Client: The target is a putative beta-lactamase-inhibitor-like PepSY-like domain-containing protein from Rikenellaceae.

Target sequence: MVFATEGVKRNAMKKLFIFSLLLLSLSALANDGRPIGQEQLPATARQFIEKYYPNTVVTLARVEGMSIMHREYEVVLSDATRIEFRGNGEWQQVDSREPLPQGIVPREIASYVAERFPRERIVGIERDRYHYEVALESGAELQFDSRFRLTDIDD

Starting nanobody, numbered sequentially along the chain: QVQLQESGGGLVQAGGSLRLSCAASGTTFGIVLMGWYRQAPGKEREFVATISSDGIKGYADSVKGRFTISRDNAKNTVYLQMNSLKPEDTAVYYCAVLPDTRSLGRGFRDYWGQGTQVTVSS

Modelled complex:
């Protein structure tokens, strides 16, 4: 009786634990991050969207990261533009089906691309503390340092 | 991986209607965004309409009030009801989908259909 009772408790907790692990596994495979409303985006992120994508609507917003220091936001706009924001709301990555609006890409980088790849336009940009990387319509990727000097071409 | 089956194009008189369909298969991830683009001869591809998995819609100004986008999430199918068609709507219409994956790197990992011709005669 005692062993049967304890075995039932352990089986119930195993089933609950297994269901929880399955849900986490499915989330990791199907969806990364938690859905949020666009009003839960940082003010800086909302202002960026209003400035550069005023004719779109936010179709999806997600938050990822356990702490404020590692928090990231992913936004999908109605024109299929995808934006990743840092926890403070500054953009980290912008990818679009269309050429990026003027003002997102540093002028020096935009000028370099216009000169060297005159038939292409920039459809993606990513930045971190030390580097910029841009994606061209052809799929070519160009890397620049923080002083906007070309450091790599991956085509 | 993702495969798109477009249908519903054809020839129609000005003022008429067509309904386009596009079914997506071959993905284990949900599809966050489905939509339509079009390209007329000698022109760049342009956005027409989009709809999210939650039903949030977007339209190009040139089609607002005439076109209606909808989707059936269970079938992974997007529809474009095109009413009051004009000769200027003549184009190849492309279905486009954005799968739900965090692993998308730089550059889009969009999937595009082969296109369906819509011809509006005056």
């Amino acid at each position: 009786m005692v062993f049967a009772t304890e075995g039932v408790k352990r089986n119930a907790m195993k089933k609950l634990f297994i269901f929880s692990l399955l849900l986490l596994s499915l989330s990791a495979l199907a969806n990364d991050g938690r859905p949020i409303g666009q009003e839960q985006l940082p003010a800086t992120a909302r202002q960026f969207i209003e400035k550069y994508y005023p004719n779109t609507v936010v179709t999806l917003a997600r938050v990822e990261g356990m702490s404020i220091m590692h928090r990231e936001y992913e936004v999908v706009l109605s024109d299929a533009t995808r934006i990743e924001f840092r926890g403070n709301g500054e953009w980290q990555q912008v990818d679009s089906r269309e050429p990026l609006p003027q003002g997102i890409v540093p002028r020096e980088i935009a000028s370099y691309v216009a000169e060297r790849f005159p038939r292409e336009r920039i459809v993606g940009i990513e930045r971190d503390r030390y580097h910029y990387e841009v994606a061209l319509e052809s799929g070519a990727e160009l890397q620049f340092d923080s002083r906007f000097r070309l450091t790599d071409i991956d085509d | 991986q993702v495969q798109l089956q477009e249908s519903g194009g054809g020839l129609v008189q000005a003022g008429g209607s067509l309904r386009l369909s596009c079914a997506a298969s071959g993905t284990t991830f949900g599809i966050v965004l489905m939509g339509w683009y079009r390209q007329a001869p000698g022109k760049e591809r342009e956005f027409v309409a989009t709809i999210s998995s939650d039903g949030i819609k977007g339209y190009a100004d040139s089609v607002k009030g005439r076109f209606t986008i909808s989707r059936d999430n269970a079938k992974n199918t997007v529809y474009l009801q095109m009413n009051s068609l004009k000769p200027e709507d003549t184009a190849v219409y492309y279905c486009a989908v954005l799968p739900d994956t965090r692993s998308l790197g730089r550059g889009f990992r969009d999937y595009w259909g082969q296109g369906t011709q819509v011809t509006v005669s005056s």

Consultant: All structures and binding effects here are computational predictions, and none is an experimental measurement.

Client: What happens on changing the binder's aspartate 54 to glutamate, in CDR2?

Consultant: Asp54 has no lasting contact with the target. The change is predicted to be advantageous and is carried forward. Glu54 grazes the target's Pro35 and Leu60, and the binder resettles so that its Leu98 meets target Ala80. The longer side chain may help by reaching farther with the same charge.

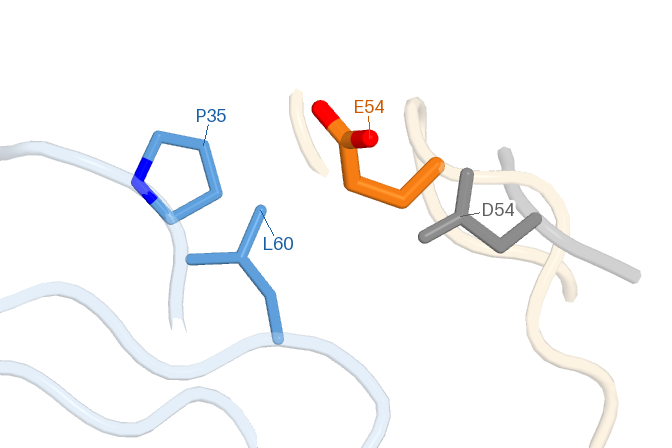
Aspartate 54 to glutamate near target Pro35 and Leu60, with the old side chain gray, the new one orange and target residues blue. These views use one predicted model apiece and draw its polar contacts as dashes; the text counts only contacts that most of the models share.

Client: How about isoleucine 56 to asparagine together with arginine 106 to methionine?

Consultant: In the binder, Ile56 of CDR2 rests against target Thr59, while Arg106 of CDR3 only brushes target Gly139. This mutant ranks far worse, and no reliable binding arrangement emerges. Losing a hydrophobic contact or a positive charge could be responsible, but the two changes cannot be separated.

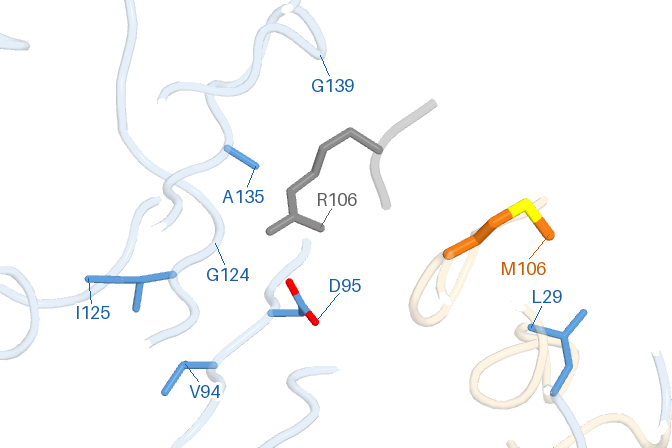
Arginine 106 to methionine, overlaid on the earlier pose, with target residues including Gly124, Ala135 and Gly139.

Client: And leucine 33 to valine, in CDR1?

Consultant: Leu33 nestles against the target's Thr59 and Ala80. Predicted affinity falls sharply, and the binder can no longer be placed with confidence. Valine is also hydrophobic, but it is shorter and branches next to the backbone, so it probably cannot fill the same space.

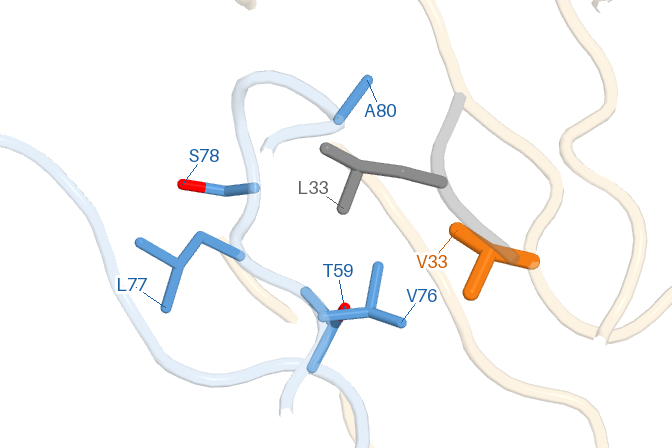
Leucine 33 to valine, with target Thr59, Val76, Leu77, Ser78 and Ala80.

Client: What does serine 103 to glycine do?

Consultant: Ser103, in CDR3, does not consistently touch the target. The change is predicted to be tolerated, with no real gain, and is not kept. In a shifted pose, Gly103 skims target Leu26 and Glu84, and binder Glu54 settles against target Pro35. The serine side chain seems to contribute little.

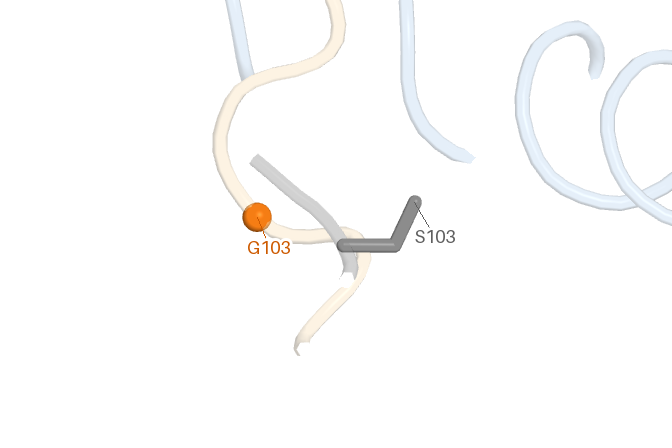
Serine 103 to glycine, with the old binder overlaid on the new pose.

Client: Suppose we change glutamate 54 to threonine.

Consultant: Glu54 lightly touches the target's Pro35 and Leu60. The mutant ranks worse, so glutamate stays. Thr54 just reaches target Thr59, the binder moves, and its Thr50 loses a hydrogen bond to the backbone of target Ser78. Aspartate and threonine are both shorter than glutamate and both rank below it, which suggests that reach matters here.

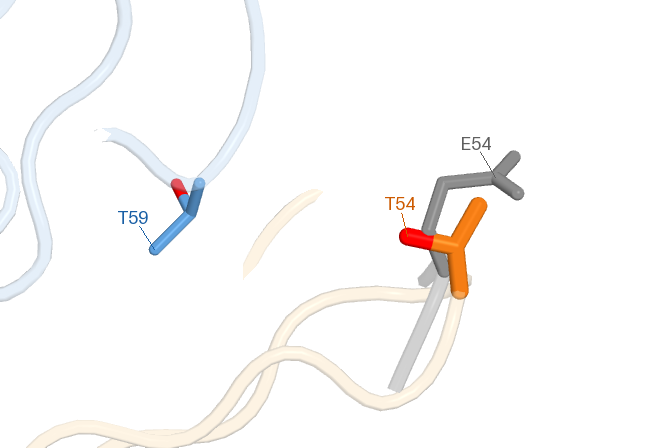
Glutamate 54 to threonine beside target Thr59, with the old binder overlaid on the new pose.

Client: What about lysine 57 to isoleucine with proline 99 to leucine?

Consultant: Binder Lys57, in CDR2, grazes the target's Val57, and Pro99, in CDR3, has no regular partner on the target. Predicted affinity rises, and both changes join the best design so far. Ile57 still only grazes Val57 and Leu99 stays clear, but the binder repositions.

Its Glu44 forms a salt bridge with target Arg121, its Val97 backbone hydrogen-bonds to target Arg97, and its Leu98 leaves target Ala80 and gains Arg82. Hydrogen bonds from binder Tyr37 to target Arg97 and from binder Ser52 to the target's Thr59 backbone disappear. Removing proline may let CDR3 settle differently, though neither change can be credited alone.

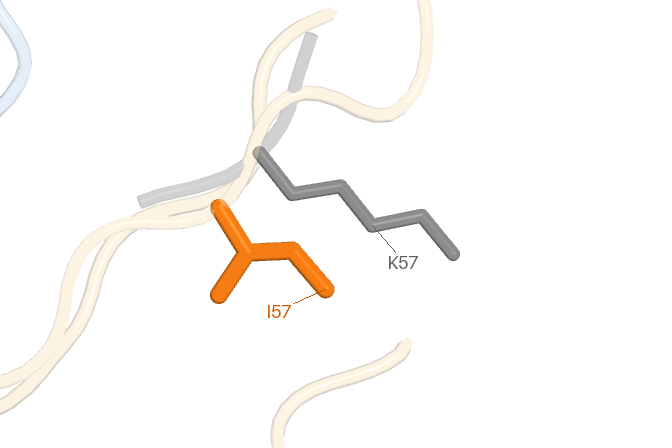
A close-up of lysine 57 to isoleucine.

Client: How does arginine 109 to leucine fare?

Consultant: Arg109 sits in CDR3 without a persistent target contact. The mutant ranks about level with the best design so far and is set aside. Leu109 finds no partner either. As the pose adjusts, binder Phe47 gains contact with target Ser78 and binder Arg102 stops leaning on target Arg62, effects that may offset each other.

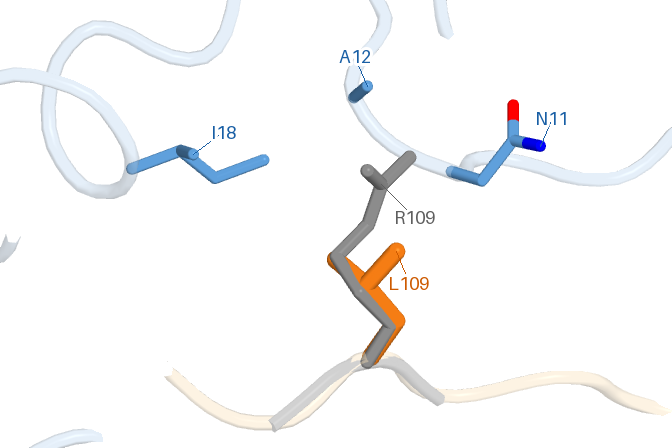
Arginine 109 to leucine, with target Asn11, Ala12 and Ile18 and the old binder overlaid on the new pose.

Client: And the binder's valine 97 to isoleucine?

Consultant: Val97, at the base of CDR3, hydrogen-bonds through its backbone to the target's Arg97. The change is predicted to be severely damaging. That bond vanishes and the binder moves. Its Arg102 no longer lies against target Arg62 and Glu74, and its Phe108 loses a backbone hydrogen bond to target Arg82. Since isoleucine has the same backbone, the likely trouble is extra bulk disturbing how the loop sits.

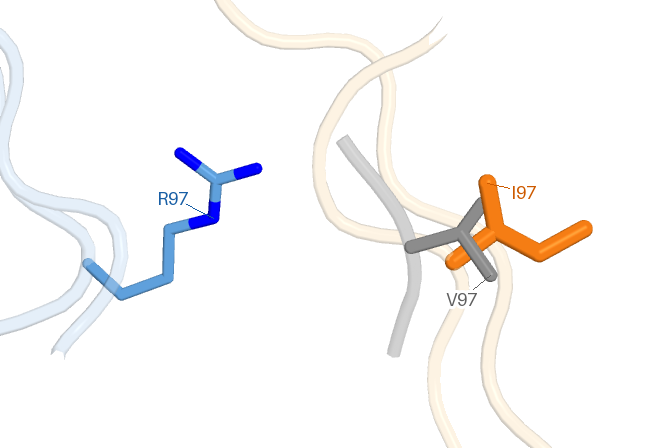
Valine 97 to isoleucine in the binder, beside the target's Arg97.

Client: What if leucine 33 to phenylalanine is combined with isoleucine 56 to serine?

Consultant: Both original residues lie against target Thr59, and Leu33 also touches target Ala80. Predicted affinity falls steeply, with no dependable model of the complex. Phenylalanine may crowd a spot that suits leucine, and serine may offer Thr59 too little nonpolar surface. Either or both could be the cause.

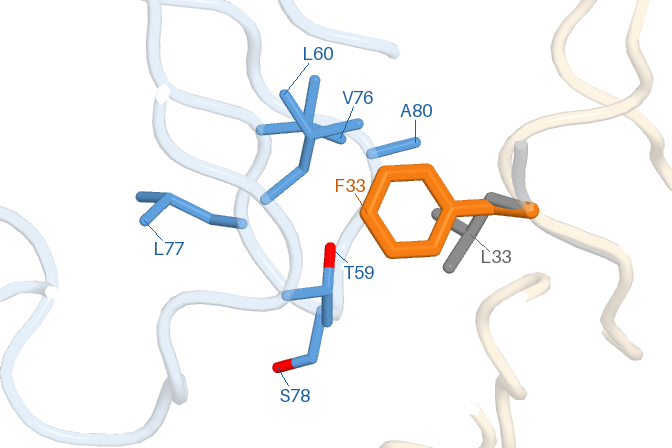
Leucine 33 to phenylalanine, overlaid on the earlier pose, with target residues including Thr59, Val76 and Ala80.

Client: What comes of aspartate 110 to glutamate, in CDR3?

Consultant: Asp110 forms salt bridges with the target's Arg82 and Arg97 and lies snugly against the latter. The mutant ranks much worse, and its position on the target becomes uncertain. The charge is unchanged, so geometry is the probable reason: an extra methylene could carry the carboxylate beyond the spot where it meets both arginines.

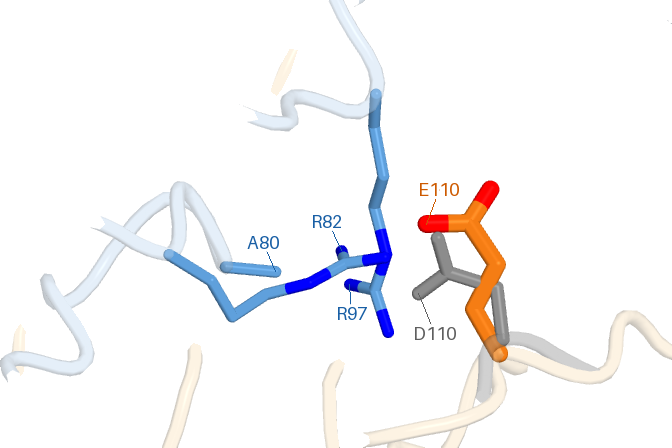
Aspartate 110 to glutamate, overlaid on the earlier pose, with target Ala80, Arg82 and Arg97.

Client: How about leucine 104 to arginine?

Consultant: Leu104, also in CDR3, has no sustained contact with the target. This change is predicted to be advantageous and is kept. Arg104 makes no lasting contact either, while binder Arg102 stops resting on target Arg62 and binder Phe108 loses its backbone hydrogen bond to target Arg82. The contacts do not explain the gain, although a charged residue may suit an exposed loop position better than leucine.

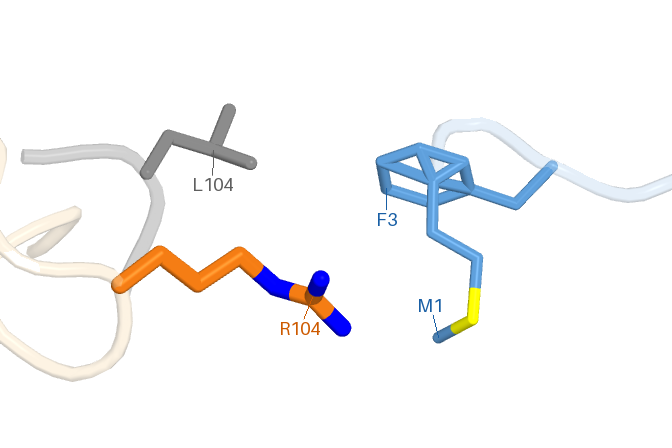
Leucine 104 to arginine, with target Met1 and Phe3 and the old binder overlaid on the new pose.

Client: And serine 52 to glycine along with phenylalanine 108 to histidine?

Consultant: Ser52, in CDR2, sits against target Thr59. Phe108, in CDR3, spreads over target Leu60, Glu74, Val76 and Arg82. The pair is predicted to be tolerated, but brings no advance and is not retained. Gly52 only skims Thr59, and His108 has no stable contact. In the altered pose, binder Arg109 presses against the like-charged target Arg82, and salt bridges from binder Arg102 to target Glu74 and binder Asp110 to target Arg82 are lost. The contacts do not explain why the ranking holds.

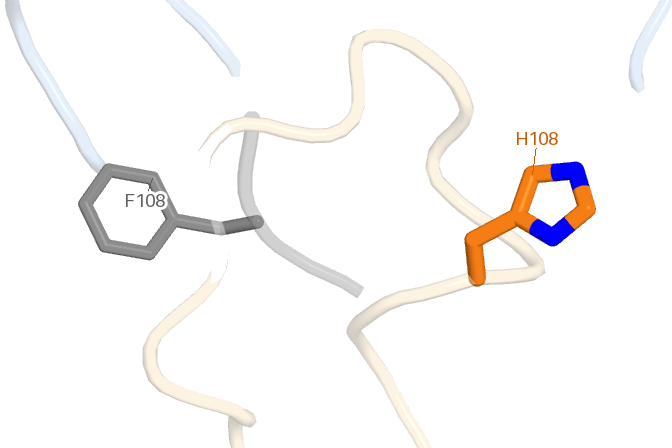
Phenylalanine 108 to histidine, with the old binder overlaid on the new pose.

Client: What about phenylalanine 108 to leucine by itself?

Consultant: Phe108 again starts against target Leu60, Glu74, Val76 and Arg82. Predicted affinity falls, so phenylalanine stays. Of those partners Leu108 keeps only Arg82, adding a backbone hydrogen bond to it, and binder Arg102 now lies against target Asp32 instead of Glu74. Leucine probably covers this patch less well than a broad ring. Still, the histidine and glycine mutant holds its rank without these contacts, so they may be dispensable in another pose.

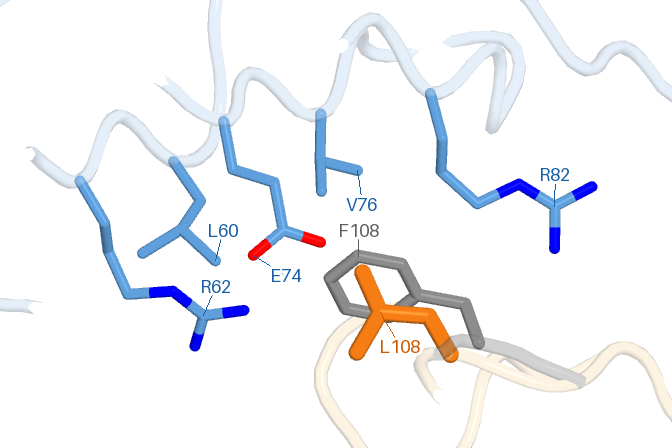
Phenylalanine 108 to leucine, with target Leu60, Arg62, Glu74, Val76 and Arg82.

Client: Then isoleucine 56 to leucine?

Consultant: Ile56 rests against target Thr59. The change is predicted to be damaging. Leu56 touches both Val57 and Thr59 on the target, but the binder shifts. Its Tyr37 and Thr50 lose hydrogen bonds to the backbones of target Asp79 and Ser78, respectively, and its Phe47 parts from Asp79. The different branching seems to gain a local contact at the expense of the neighboring ones.

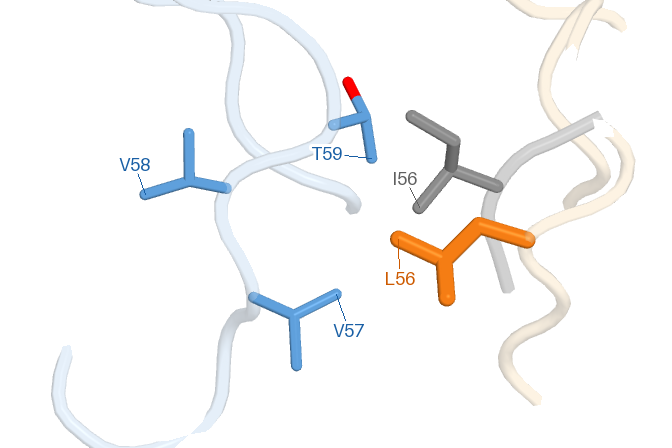
Isoleucine 56 to leucine, with target Val57, Val58 and Thr59.

Client: And arginine 102 to histidine, in CDR3?

Consultant: Arg102 makes salt bridges with the target's Glu64 and Glu74 and lies along Glu74. The mutant ranks better, and the change is adopted. His102 replaces those interactions with a hydrogen bond to Glu74. A compact, largely neutral side chain may fit more comfortably near the positive target Arg62, and exposed salt bridges can be worth less than they appear.

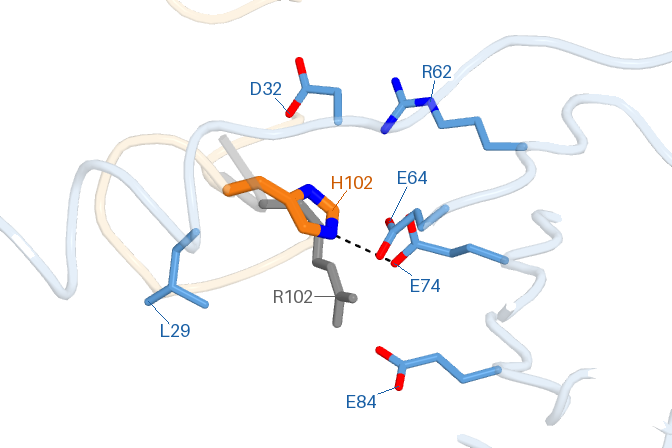
Arginine 102 to histidine, with target residues including Arg62, Glu64 and Glu74.

Client: Which design is best overall?

Consultant: That last mutant, which ranks far better than the start and has a confidently predicted interface. It carries aspartate 54 to glutamate, lysine 57 to isoleucine, proline 99 to leucine, arginine 102 to histidine and leucine 104 to arginine.

Final sequence: QVQLQESGGGLVQAGGSLRLSCAASGTTFGIVLMGWYRQAPGKEREFVATISSEGIIGYADSVKGRFTISRDNAKNTVYLQMNSLKPEDTAVYYCAVLLDTHSRGRGFRDYWGQGTQVTVSS

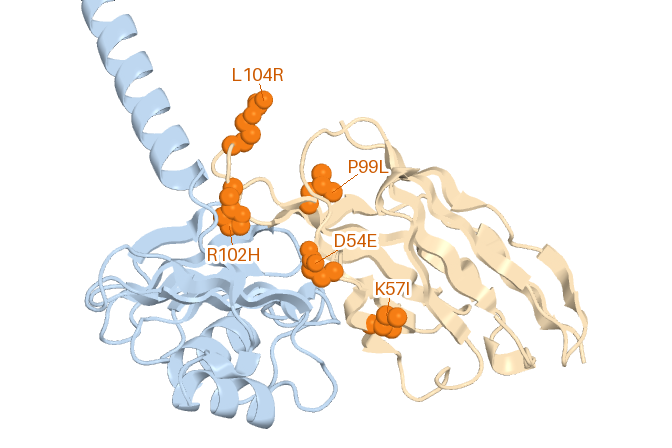
The final complex, with the target pale blue, the binder pale orange and side chains that differ from the start as orange spheres.

Client: So what does this target want from a binder?

Consultant: The predictions favor closely fitted hydrophobic side chains on its strands: binder Leu33 against Thr59 and Ala80, Ile56 against Thr59, and Leu98 and Phe108 against Val76 and Arg82. They also favor acidic partners for its arginines, with binder Asp110 meeting Arg82 and Arg97, Asp100 meeting Arg62, and Glu44 meeting Arg121, though only Asp110 is probed by a change.

Hydrogen bonds complete the modelled interface. Binder Tyr37 and Thr50 reach the backbone of the target's Ser78 and Asp79 loop, binder His102 reaches target Glu74, and the binder's Val97 backbone reaches target Arg97. At the edges, glutamate is favored at binder position 54 and arginine at 104, while 103 and 109 accept the replacements tried.

The predictions argue against seemingly conservative swaps at the fitted binder positions: valine at 33, leucine at 56 or 108, isoleucine at 97 and glutamate at 110. At those positions, length and shape appear to matter as much as chemical class.